The target is a bacterial CheW-like domain-containing protein, named for a family of adaptors in chemotaxis signaling.

Target sequence: MEENKILNKKIDKEQNTLRNQNILFQGIAFYLDDNIYTLDVMYIRSIITVKKIFRVPNTTEKVLGVLNLRGSILPVYSLKMILELDDPLKNQNVITDEEKFIIMVNKDKDVFGIMIDSIYKKIVATNENYREGNFLKQWAKNFIFGGVLLDEDKEILVINIENMLKYMISLK

The starting design is a 69-residue minibinder: MRKAKVKVEKDGEVAKVTLRFSDGSLTTEEILELLKENSKEIFEKIREVFGDDEDPDDIELEIEVKKSN

Backbone model:
Amino acid sequence: MEENKILNKKIDKEQNTLRNQNILFQGIAFYLDDNIYTLDVMYIRSIITVKKIFRVPNTTEKVLGVLNLRGSILPVYSLKMILELDDPLKNQNVITDEEKFIIMVNKDKDVFGIMIDSIYKKIVATNENYREGNFLKQWAKNFIFGGVLLDEDKEILVINIENMLKYMISLK
Amino acid sequence: MRKAKVKVEKDGEVAKVTLRFSDGSLTTEEILELLKENSKEIFEKIREVFGDDEDPDDIELEIEVKKSN
């Protein structure tokens, strides 16, 4: 059948393209202030616009609060505060109508949000543009980073989601 | 799994939500789990005090720990 033959040829071409690029992972890159970060899309459940986020008393300042997502109360973290940057949102009792986004992360049994300033773009990590390890001396204070991507003249810090989860579970 | 006594009060356009829990001090993780496990009751009680077609402008959360029971 001509339609099935065309479809199979298209599928084969897409598969060969991926193999030829030596893709390690794909990420959504985003800004915190003037710096660019990314995490693997396999852990991203969704990206949503900021809804109402309600502060929770007696929790660390690294937790901005909680939101209601389809009847579940889920935590939203300040990635800026986790990275020891300042986050003015930490002082707000309710966060609404911000120009910011929330990346909803799903890793194993954990579902949580990360507040980001804005989306940069989808990024593809390959052995030619990705360097793993402690290459990041100026950023290496925080063990949640797994490496750096080079996108033209921009450095993009890659988050290791397992290390970030270990840190978040230990929050006082 | 964990249940708390949920109280919701209306203060103008603010929903004041109190969760009373009967044991110990709570870590950040325990507080977040408490809220997750009581989500349905919290929002049901908010609707009771605001009405079916109205939403609060703010929700203020309080966690109270009752030790001697």

The site on the target comprises a loop running from F54 to V63, strand residues including N68 and S72 to P75, a patch around K109 and D110, and the C-terminal end from M168 to K172. The binder meets it mainly through its first helix. All structures and changes in binding described here are computed from predicted interfaces, and none is measured. Every substitution is made in the binder, and each round is compared with the best design so far.

## Round 1: T28S

T28S leaves predicted binding essentially unchanged. In the binder's first helix, T28 rests against target T59 and T60 and hydrogen-bonds to the backbone of T60 and K172. Serine loses the packing against T60 but keeps the hydrogen bonds, suggesting that the hydroxyl matters more than the methyl group. The starting design is retained.

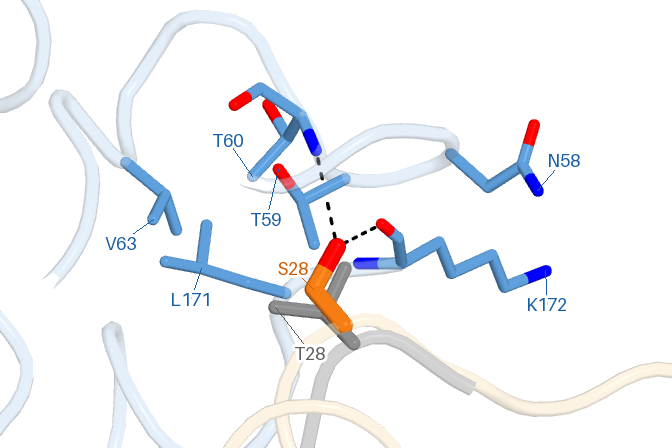
T28S near target T59, T60 and K172, with the old side chain in gray, the new one in orange and target residues in blue. Dashes in these pictures mark polar contacts in a single prediction; the text goes by what most predictions agree on, which may be fewer bonds.

## Round 2: L32R

L32R is predicted to weaken binding. The original leucine lies against target V63 and P75, a nonpolar surface probably ill suited to a long, charged side chain. The arginine variant yields no reliable bound structure, so its contacts cannot be examined. L32 stays.

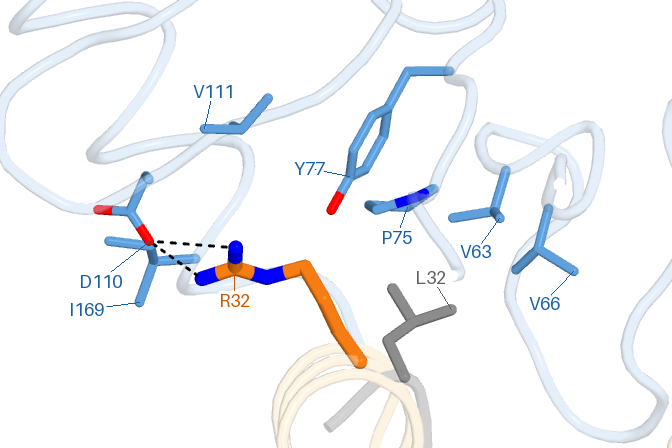
L32R with target V63, V66, P75 and Y77.

## Round 3: I31V

With I31V, the modelled interaction gets weaker. Binder I31 leans on N58 and T59 in the target loop. Valine, shorter by one carbon, may reach that loop less well, although the variant's placement is too uncertain to confirm this. The substitution is dropped.

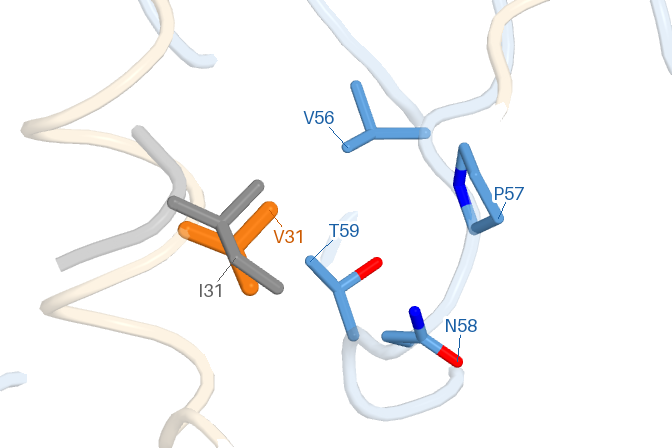
I31V beside target residues V56 to T59.

## Round 4: S25D and I31K

Together, S25D and I31K are expected to enhance affinity. Lysine replaces the isoleucine's packing against target N58 and T59 with a hydrogen bond to the N58 backbone, a natural partner for an amine on a long, flexible side chain. Binder loop position 25 makes no stable target contact as either serine or aspartate. Elsewhere, binder K36 gains packing against target L74, while binder T28 loses its hydrogen bond to T60.

The lysine offers the more visible explanation, but neither substitution is tested alone. Both are carried forward in the best design so far.

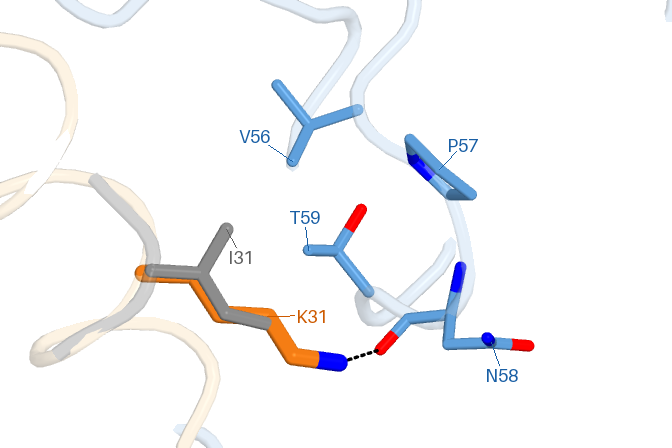
I31K next to target V56, P57, N58 and T59.

## Round 5: E29H

The E29H variant is a better predicted binder. Glutamate at this helix position sits close to target D110, pairing two negative charges. Histidine removes that pairing and packs against target I169, and either effect could contribute. Binder T28 also gains a backbone-to-backbone hydrogen bond with target K172, and binder K36 bonds to the backbone of target K109. Although binder E33 now lies near D110, creating another like-charge pair, the variant becomes the best design so far.

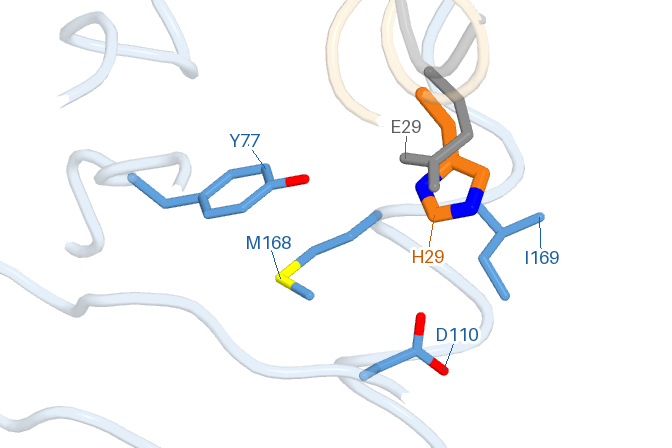
E29H among target Y77, D110, M168 and I169.

## Round 6: L35W and I63F

The combination of L35W and I63F is disfavored by the calculation. Binder L35 packs against target V56, and tryptophan extends that contact to I73. On the binder's third strand, I63 only grazes V56, whereas phenylalanine packs against it. Binder L61 also gains contact with target F54, but binder T28 loses its backbone-to-backbone bond with K172.

Two aromatic rings beside V56 may shift the binder at a cost that outweighs the added packing. Their separate effects are unknown, and neither is kept.

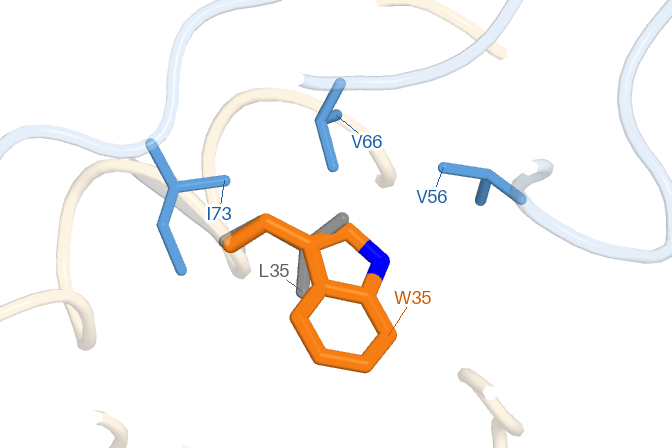
L35W with target V56, V66 and I73.

## Round 7: E62S

E62S makes no appreciable difference to the modelled interaction. This residue on the binder's third strand only brushes target P57, as does the serine replacing it. Its charge appears to contribute little, and E62 is retained.

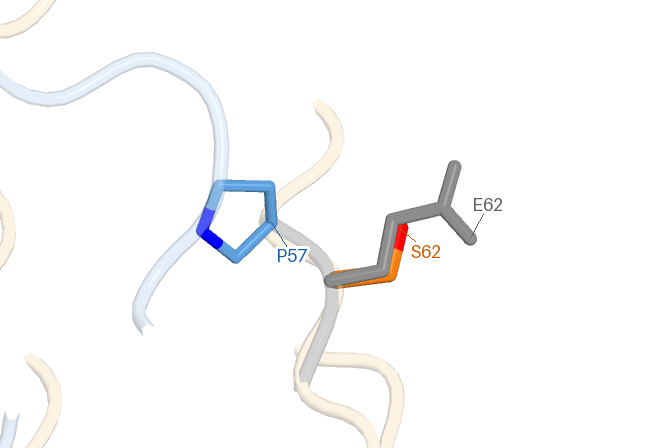
E62S near target P57.

## Round 8: T28S and E33S

Predicted affinity holds steady when T28S is combined with E33S. Serine at binder position 28 gives up packing against target T60 and L171, keeps the hydrogen bonds to K172 and adds one to the T60 backbone. Serine at position 33 removes the negative charge near target D110 but finds no lasting contact of its own. Relieving this repulsion thus brings no evident benefit in this pairing, and neither substitution is adopted.

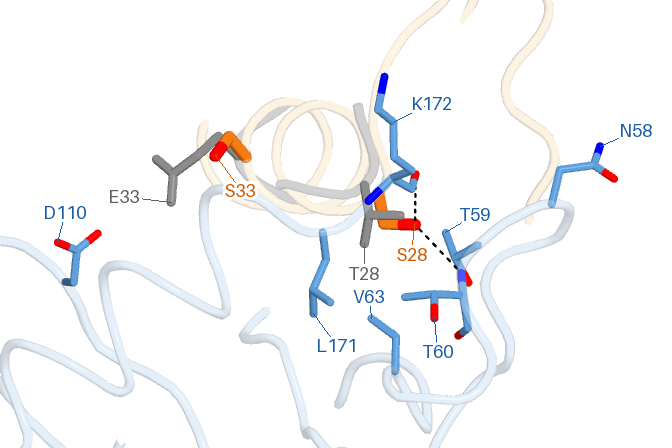
T28S and E33S with target T59, T60, D110, L171 and K172.

## Round 9: E62D

The calculation is indifferent to E62D. Aspartate keeps the charge on a shorter side chain and, like glutamate, makes only marginal contact with target P57. Together with the serine result, this points to a tolerant position at the edge of the interface. The best design so far is unchanged.

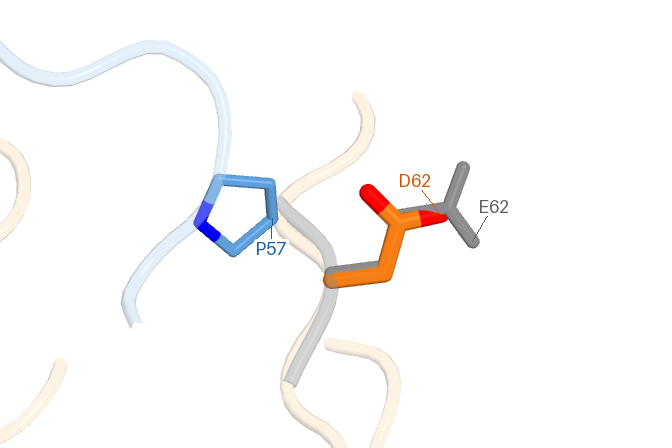
E62D beside target P57.

## Round 10: K36R

K36R is predicted to bind about as well as the best design so far. Binder K36 packs against target L74 and hydrogen-bonds to the K109 backbone. Arginine preserves the packing without that bond, which suggests that the bond is dispensable when a long, basic side chain still covers L74. Lysine remains in place.

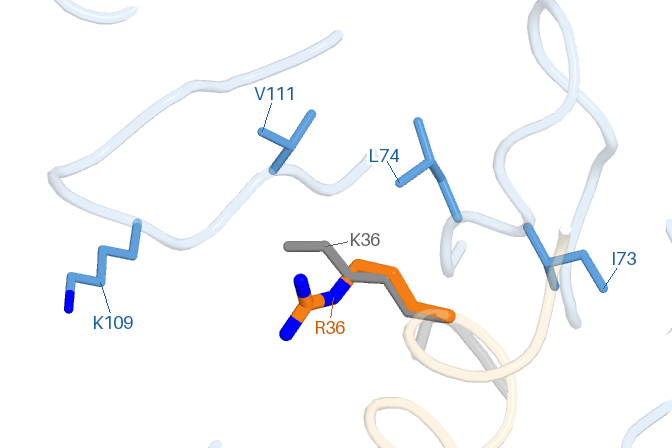
K36R with target I73, L74, K109 and V111.

## Round 11: L32V

L32V is expected to reduce affinity. In the best design so far, binder L32 spans target V63, P75 and Y77, whereas valine reaches only P75. Binder T28 picks up contact with V63 and binder K36 with P75, but K36 loses its bond to K109. Nonpolar character alone seems insufficient here, with leucine's reach also needed to cover the patch. The substitution is not kept.

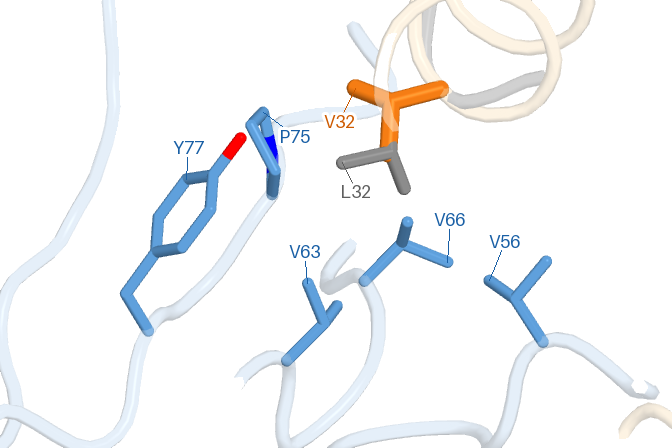
L32V among target V56, V63, V66, P75 and Y77.

## Round 12: F43E

F43E gives a poorer predicted binder. The phenylalanine, farther along the binder's first helix, lies across target N68, G71 and I73. Glutamate exchanges this packing for a hydrogen bond to N68. An exposed polar contact, competing with water, probably cannot repay the loss of a broad nonpolar surface. F43 is retained.

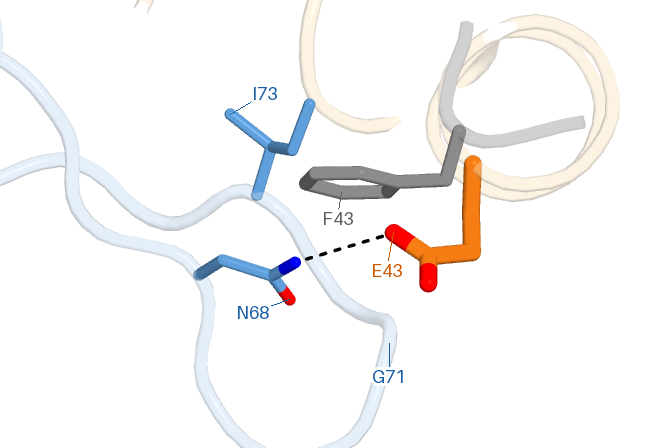
F43E with target N68, G71 and I73.

## Round 13: T28S

Applied alone to the best design so far, T28S again has a neutral effect on predicted binding. Serine stays against target T59 and L171 and keeps the hydrogen bonds to K172, while packing against T60 gives way to a bond with its backbone. Binder K31 also gains contact with T59. Either small hydroxyl-bearing residue appears adequate, and threonine stays.

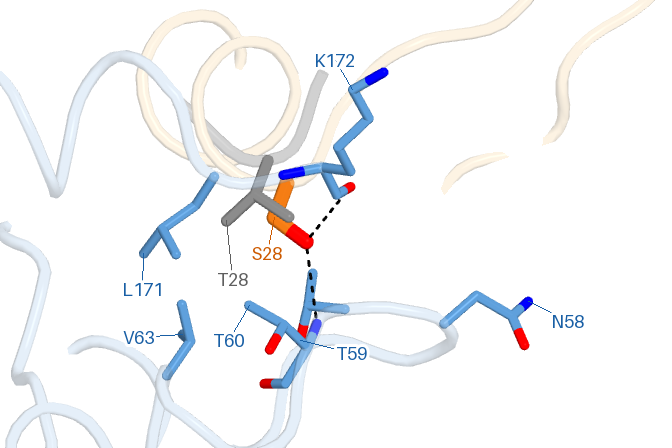
T28S beside target T59, T60, L171 and K172.

## Round 14: L61I

With L61I, the modelled interaction is neither stronger nor weaker to any meaningful degree. On the binder's third strand, both isomers make only glancing contact with target F54 to P57 and V66. The fit is presumably too loose for branching to matter, and leucine is kept.

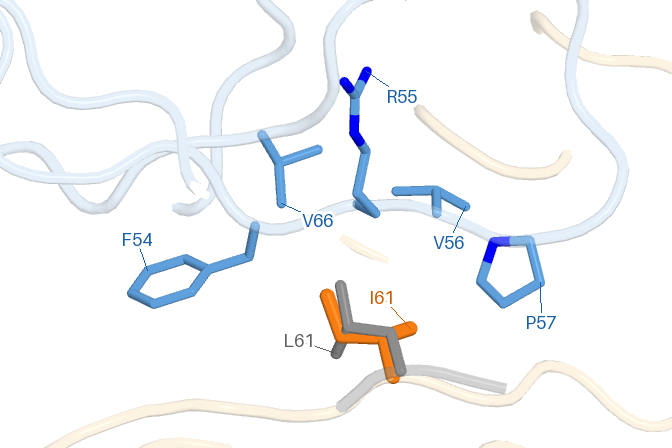
L61I near target F54, R55, V56, P57 and V66.

## Round 15: L32I and F43S

Combining L32I with F43S is predicted to weaken binding sharply. Like valine, isoleucine at binder position 32 holds target P75 but loses V63 and Y77. Serine at position 43 replaces the ring's packing with a hydrogen bond to the backbone of target G71. Between these positions, binder K36 loses its contacts with L74 and K109, and binder S39 loses its bond to the I73 backbone. Binder T28 gains a bond to T60 and binder L61 packs against V56, evidently without making up the difference.

Disturbing two nonpolar anchors at once may loosen much of the helix, though the loss cannot be divided between the substitutions. Both are discarded.

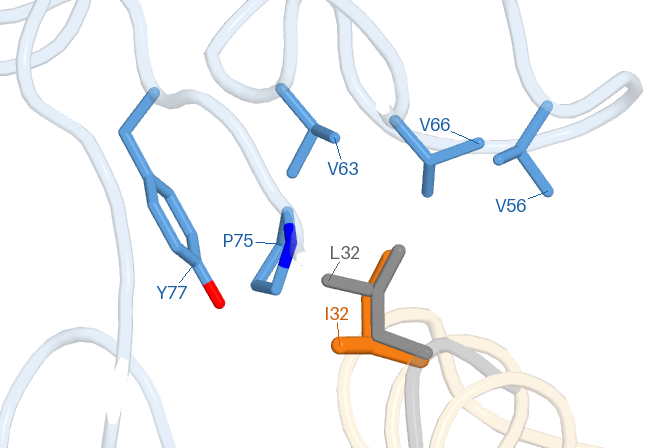
L32I with target V56, V63, V66, P75 and Y77.

## Round 16: E54V

E54V is favored by the calculation. Neither glutamate nor valine at this binder loop position makes a persistent target contact, so direct interactions do not explain the result. Elsewhere, binder E60 and L61 take over from binder I59 in packing against target F54. Binder T28 regains its bond to the T60 backbone, and the backbone of binder D57 loses a bond to target K52. The substitution may act indirectly by reshaping the loop, and it is carried forward.

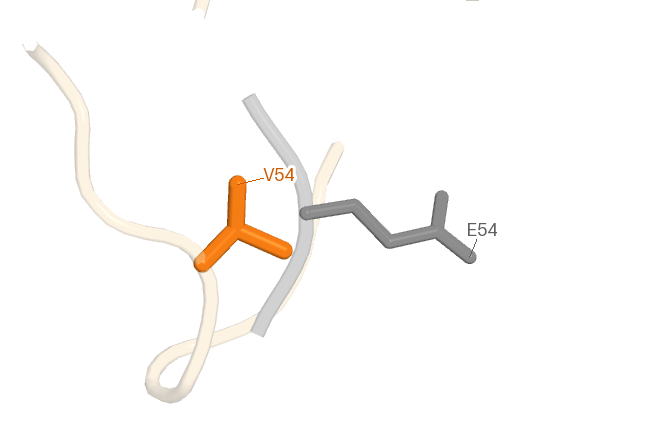
E54V, with no target residue close enough to be drawn.

## The resulting design

The best design overall carries S25D, E29H, I31K and E54V. It is a far better predicted binder than the starting design, and its interface is modelled with confidence.

Final sequence: MRKAKVKVEKDGEVAKVTLRFSDGDLTTHEKLELLKENSKEIFEKIREVFGDDVDPDDIELEIEVKKSN

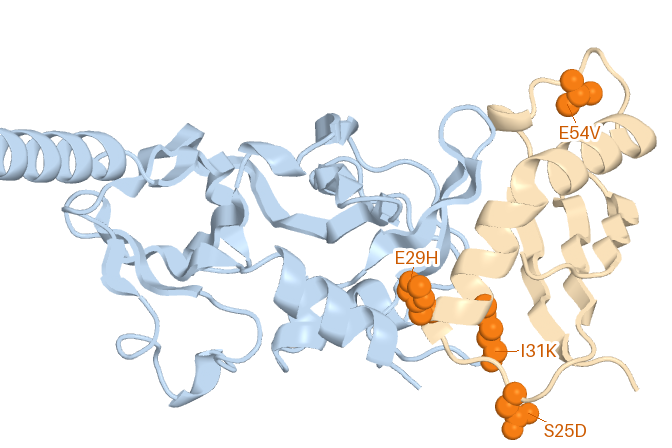
The whole final complex, with the target in pale blue, the binder in pale orange and side chains that differ from the start as orange spheres.

## What the target wants from a binder

The predictions favor a helix with two nonpolar anchors: leucine at binder position 32 against target V63 and P75, and phenylalanine at 43 across N68, G71 and I73. Between them, binder L35 meets V56, a lysine or arginine at 36 covers L74, and S39 bonds to the I73 backbone. Binder I42 also packs against I73, although neither it nor S39 is varied.

Near the start of the helix, the calculation accepts threonine or serine at 28, bonding to the backbone of target T60 and K172. It prefers histidine to glutamate at 29, near D110 and I169, and favors lysine at 31, reaching the N58 backbone, when accompanied by S25D. Valine at binder position 54 is also favored, apparently indirectly, while positions 61 and 62 tolerate the substitutions tried.

The predictions argue against charged or β-branched residues at 32, polar replacements at 43, valine at 31, and paired aromatic residues at 35 and 63. Above all, they favor keeping both anchors intact.